Engineer: The site on this HMA domain-containing protein from Lactobacillaceae mixes leucines and a proline with arginines, so a binder faces both oily surface and positive charge.

The target sequence is: MNPATLLQPYLDKYHLTLDHPAHGRVVLTSPDWPTHPDLQTTVQHALARLAGVSQVTSDGPGHLTVRYDSTVLRRLNPLTLLAVERRISQAYRRAGV

The starting minibinder is: MDKYLLELKKALSKYPKVKLFIDGDDPDDPIYGARVSLGEGEDWYSFWVIYMPKYDPPYRVWLSEEIKFHYFDTLDEAVKFAEKKLN

Predicted complex (target, then binder):
């Protein structure tokens, strides 16, 4: 499973840019995070809940690096995916973004 | 056992490999689900029937070969859809 395909519906919704610098690693960028650090933190923690995501680190304002195991992603629990999306949606709504 | 998980299990009782799940990230609005596993090895296939009681429509189906949720008003409609995809 390619994480870009899984994330594609959300990139436009949340004004995100996705970059693939290496296998097993993606970088998410948002113009909204530098002025909303609580939002960036919420996204970081929510993504870390997904099975197959081994680490989410903040490289500074506006950037999150997501490390993942592509073989584990195919066993993704759709309940967790729905909970993650809901948490992120609520955080964006609270922030007014 | 939660009543919503019991309803999912009952509706899927003809399948031998059903696992029940709950996601309690929001304890006031949990997400309930059942995974049905079919086949073995390379022929392995699964579908999920998911219930989110505060959403409209509240039932969803996830097929192991798709990256998309299918939405239904009732448990019966969700189960019939998943069973139709088995053929």
């Amino acid at each position: 499973m390619n994480p870009a395909t899984l994330l594609q519906p959300y990139l436009d919704k949340y004004h995100l840019t996705l970059d693939h610098p290496a296998h097993g690693r993606v970088v998410l960028t948002s113009p909204d995070w530098p002025t909303h650090p609580d939002l960036q933190t919420t996204v970081q923690h929510a993504l870390a809940r997904l099975a197959g995501v081994s680490q989410v680190t903040s490289d500074g304002p506006g950037h999150l690096t997501v490390r993942y195991d592509s073989t584990v992603l195919r066993r993704l629990n759709p309940l967790t995916l729905l909970a993650v999306e809901r948490r992120i949606s609520q955080a964006y709504r609270r922030a007014g973004v | 056992m939660d009543k919503y998980l019991l309803e999912l299990k009952k509706a899927l009782s003809k399948y031998p490999k059903v696992k029940l799940f709950i996601d309690g990230d929001d304890p006031d609005d949990p997400i309930y689900g059942a995974r049905v596993s079919l086949g073995e090895g390379e022929d392995w296939y699964s579908f999920w029937v998911i219930y989110m009681p505060k959403y409209d429509p509240p039932y969803r189906v996830w097929l192991s070969e798709e990256i998309k949720f299918h939405y239904f008003d009732t448990l019966d409609e969700a189960v019939k859809f998943a069973e139709k995809k088995l053929n």

Analyst: All structures and shifts in binding here are computed, not measured. Initially, the binder's strands lay I31, W48, I50, W62 and F69 over the target helix around P78, L79, L81 and L82, while binder aspartates pair with target R49, R86 and R87.

Engineer: With that as the running best, what do the binder changes F21M, D26F, M52F and R60G do?

Analyst: They are predicted to be harmless but no help, and are dropped. Loop residues F26 and F52 settle against target R86 and L82, but G60 gives up L82, and binder D25 loses target R49. Gains and losses may cancel.

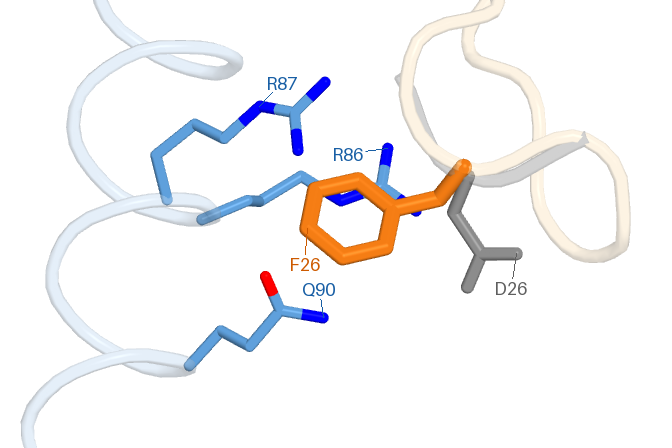
D26F near target R86, R87 and Q90, with the old binder overlaid on the new pose, the old side chain gray, the new orange and the target blue. The close-ups each come from a single predicted structure, whose polar contacts are dashed; the text follows the consensus of the predictions, so the two can differ.

Engineer: What about Y55E with I67L?

Analyst: This mutant is predicted to bind better and becomes the running best. Strand position 67 moves from target T5 and L6 to M1, while loop position 55 largely releases target R86. Binder M52 and W62 gain target L82 and L76 respectively, so better hydrophobic seating may be responsible, though neither change can be credited alone.

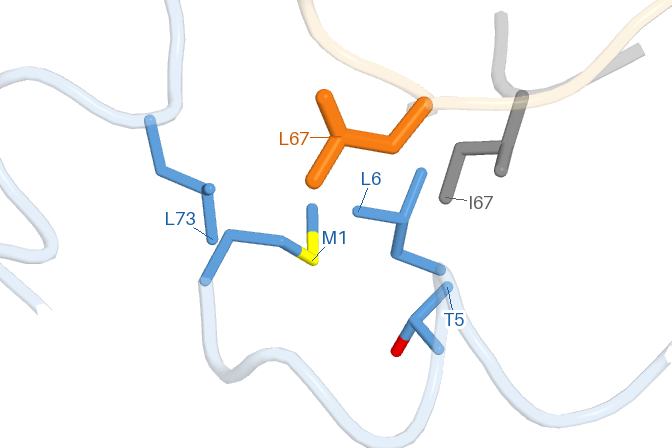
I67L beside target M1, T5, L6 and L73.

Engineer: And K10A, D25V, E55A and F69Y?

Analyst: Together they are predicted to impair binding, and are discarded. V25 loses the salt bridge to target R87, and neither alanine holds a contact. Y69 keeps its packing and hydrogen-bonds to the target's P78 backbone, but that may not repay stripping water from its hydroxyl.

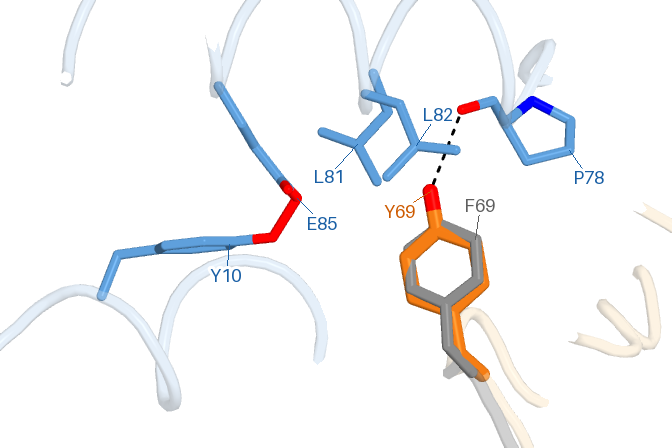
F69Y among target Y10, P78, L81, L82 and E85.

Engineer: How do P16S and D25A fare?

Analyst: Predicted binding is about the same, so the running best stands. Loop position 16 makes no lasting contact, and A25 surrenders the bridge to target R87, suggesting that this bridge is dispensable here.

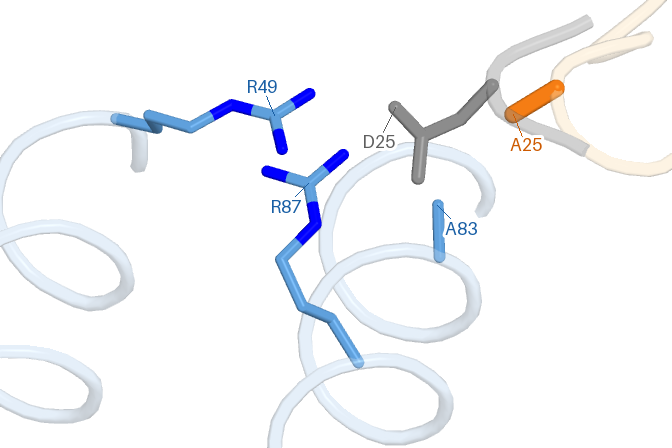
D25A near target R49, A83 and R87.

Engineer: Suppose D25A comes with V36F, W44F and W48S.

Analyst: That mutant is predicted to bind worse and is set aside. Binder W48 spans target N77, P78 and L79, whereas serine reaches only P78. The lost coverage plausibly outweighs the new backbone hydrogen bond from loop residue F44 to target R74. F36 stays off the interface.

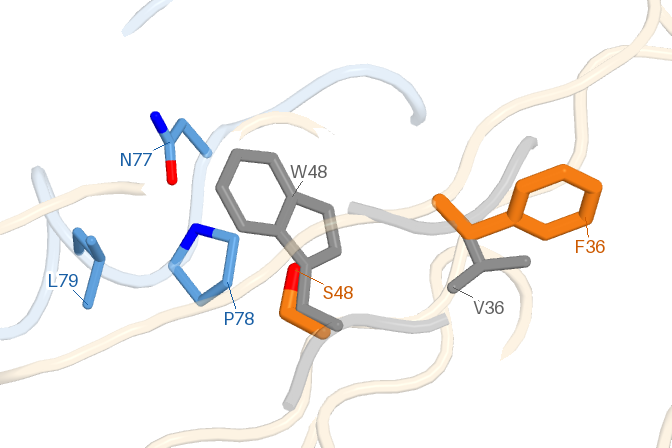
W48S and V36F, with target N77, P78 and L79.

Engineer: What follows from F21K and D23Q?

Analyst: The pair is predicted to improve binding, and both join the running best. On the first strand, Q23 rests on target A83 as well as L79, while K21 only grazes L79. Binder I31 loses both of those target residues. A longer, neutral side chain at 23 may suit this nonpolar patch better than aspartate.

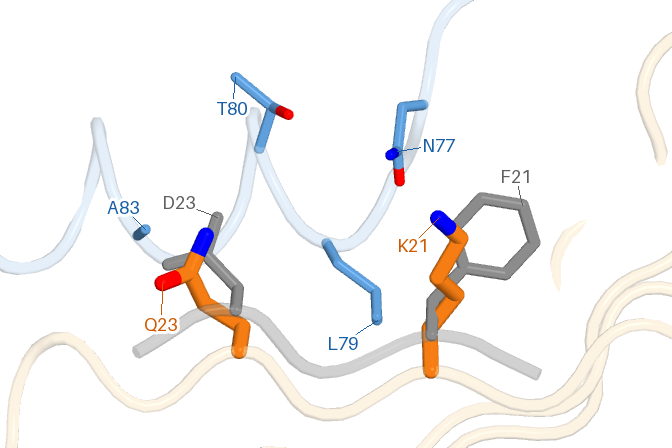
D23Q and F21K beside target N77, L79, T80 and A83.

Engineer: Take D2E, E7L, Q23Y and F69Y.

Analyst: This mutant is predicted to bind much more weakly and is not kept. Y23 trades target A83 for T80 and a hydrogen bond to N77, and Y69 again brings a hydroxyl to the target's P78 backbone. Positions 2 and 7 make no stable contact. Extra hydrogen bonds evidently do not guarantee a gain.

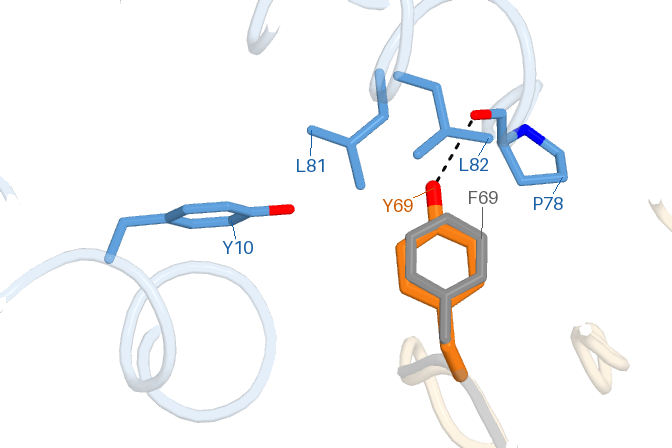
F69Y against target Y10, P78, L81 and L82.

Engineer: What of D2N, D25E, R35E and L67G?

Analyst: They are predicted to be helpful, and all pass into the running best. Where D25 only brushes target A83, the longer E25 bridges target R49 and R87. G67 sheds packing on target M1 and L73. Binder N2 and E35 hold no contact, although R35E may make the overall charge more attractive to the target's arginines.

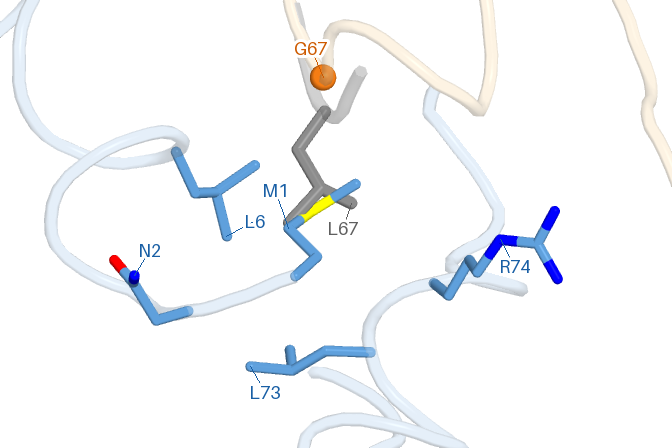
L67G near target M1, N2, L6, L73 and R74.

Engineer: How about D29Y, I31F, W44V and R60L?

Analyst: These are predicted to be very harmful and are dropped. Y29 loses the salt bridge and backbone hydrogen bond to target R86, and V44 abandons target R74 and R75, which W44 holds in the running best. F31 and L60 lie against target L82, and other binder acids find arginines, apparently without compensating.

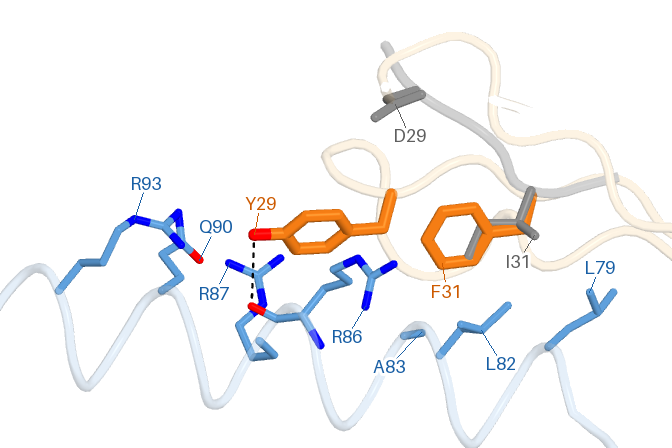
I31F and D29Y, with target L79, L82, A83, R86, R87, Q90 and R93.

Engineer: And D26E with F69W?

Analyst: The mutant is predicted to bind far worse, leaving the running best in place. The contacts don't explain it: E26 merely skims target Q90, and W69 meets the same target P78, L81 and L82. The larger ring may fit poorly.

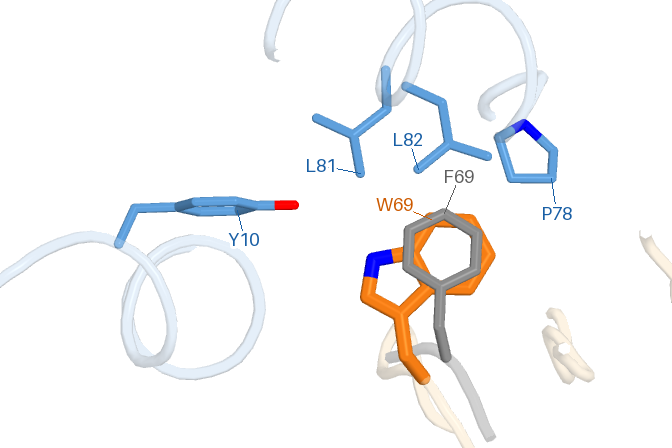
F69W among target Y10, P78, L81 and L82.

Engineer: What do Q23L, D26S, D29L and I31M give?

Analyst: They are predicted to weaken binding and are not retained. L23 loses target A83, M31 swaps target R86 for L79, and S26 sits clear. L29 cannot pair with target R86; binder D28 takes over that role, but binder I50 also slips off target L82, so disturbed packing may contribute.

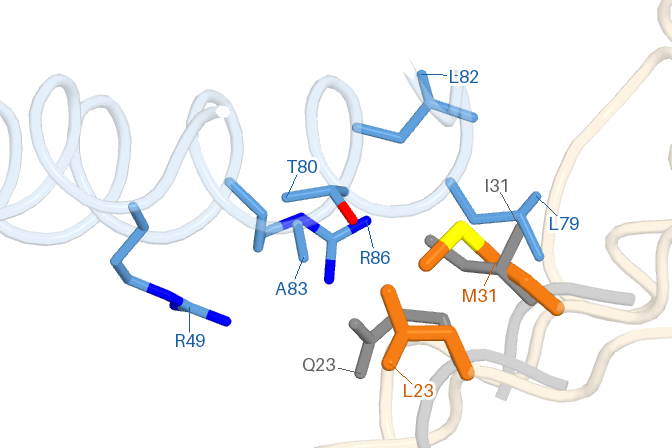
I31M and Q23L near target R49, L79, T80, L82, A83 and R86.

Engineer: Consider E25T and F69Y.

Analyst: This pair is predicted to impair binding greatly and is discarded. Threonine forfeits the bridges to target R49 and R87, while tyrosine again adds a polar group beside target P78. Either could be costly.

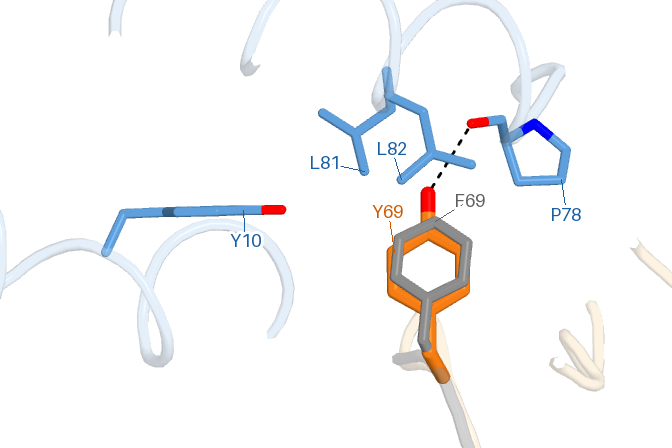
F69Y beside target Y10, P78, L81 and L82.

Engineer: What if the pair is E25R and F69S?

Analyst: It is predicted to bind far more weakly, so neither stays. R25 puts positive charge near target R49 and R87, and S69 lets go of target P78, L81 and L82. Repulsion and lost hydrophobic burial probably both matter.

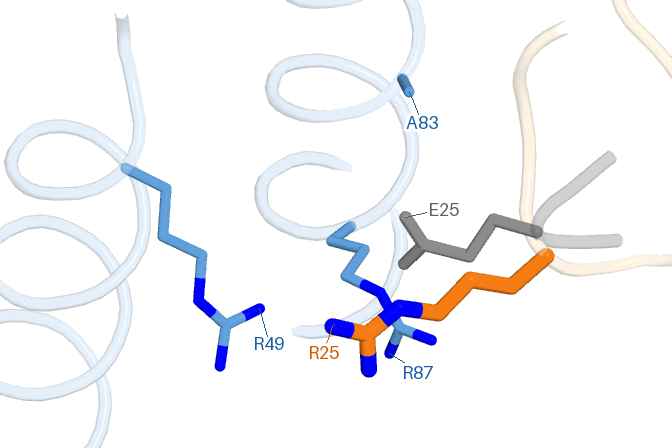
E25R with target R49, A83 and R87.

Engineer: And K21E, Q23D, E25W and W48S?

Analyst: The combination is predicted to be harmful and is dropped. W25 replaces salt bridges with broad packing on target A46, R49, A83, V84 and R87, and E21 hydrogen-bonds to target N77. However, D23 loses target A83, and S48 scarcely reaches target P78. The new surface seemingly cannot replace the old.

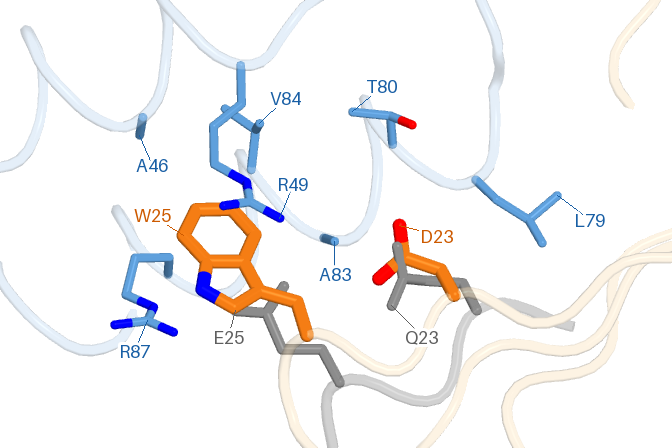
E25W and Q23D near target A46, R49, L79, T80, A83, V84 and R87.

Engineer: How does the mutant with E25R, D29G, W44F and M52I do?

Analyst: It is predicted to bind much worse, and the running best holds. Positions 25 and 29 lose their salt bridges, a likely cause, though G29 keeps the backbone hydrogen bond to target R86. F44 retains target R75 but not R74, and I52 still covers target L82.

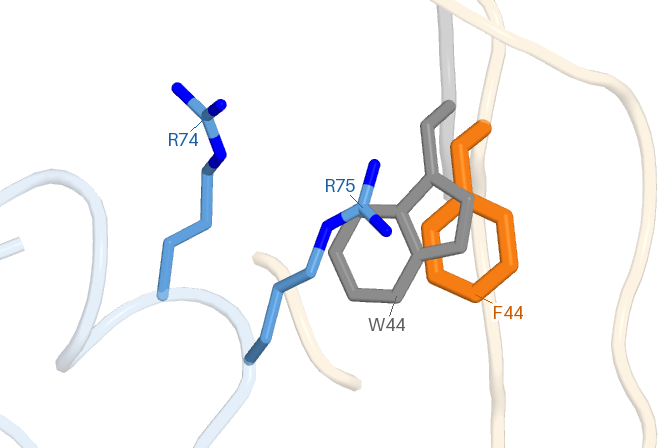
W44F beside target R74 and R75.

Engineer: What about W48I and G67R?

Analyst: They are predicted to impair binding severely and are left out. I48 keeps only target P78, echoing the lost coverage with serine. R67 touches target M1 and bonds to the target's R74 backbone, but binder W44 loses R74, so that may be merely an exchange.

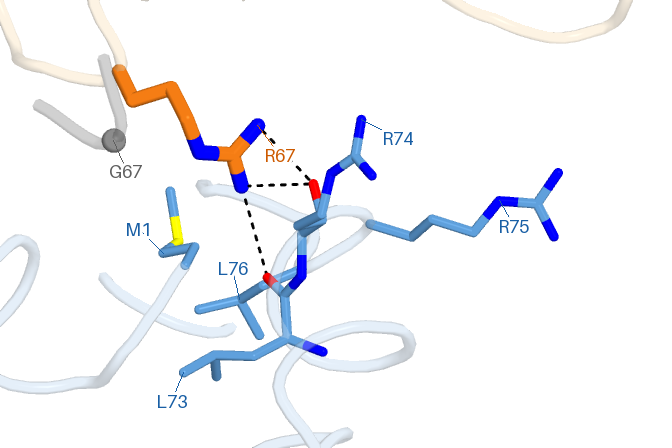
G67R near target M1, L73, R74, R75 and L76.

Engineer: Which design is best overall?

Analyst: The one carrying Y55E, F21K, D23Q, D2N, D25E, R35E and glycine at 67, reached through leucine. Its modelled interface is confident, and it is predicted to bind far more tightly than the start.

Its sequence is: MNKYLLELKKALSKYPKVKLKIQGEDPDDPIYGAEVSLGEGEDWYSFWVIYMPKEDPPYRVWLSEEGKFHYFDTLDEAVKFAEKKLN

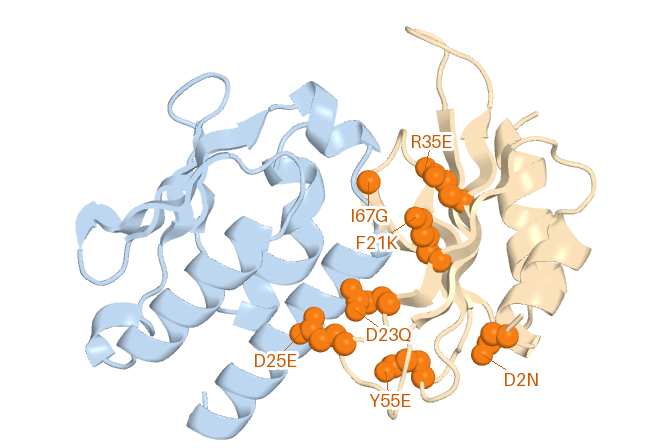
The final complex, target pale blue and binder pale orange, with side chains that differ from the start as orange spheres.

Engineer: So what does this target want from a binder?

Analyst: The predictions favor a hydrophobic face over target P78, L79, L81 and L82, built from binder W48, F69, W62, I31, I50 and M52. Around it, they favor neutral glutamine at 23, glutamate at 25 reaching target R49 and R87, aspartate at 29 for target R86, and tryptophan at 44 against target R74 and R75. Position 67 needs no side chain.

Because the changes come in groups, each preference is an inference. Still, the predictions argue against shrinking W48, putting positive charge at 25, removing the acid at 29, or replacing F69 with something larger or more polar, even when that adds a hydrogen bond.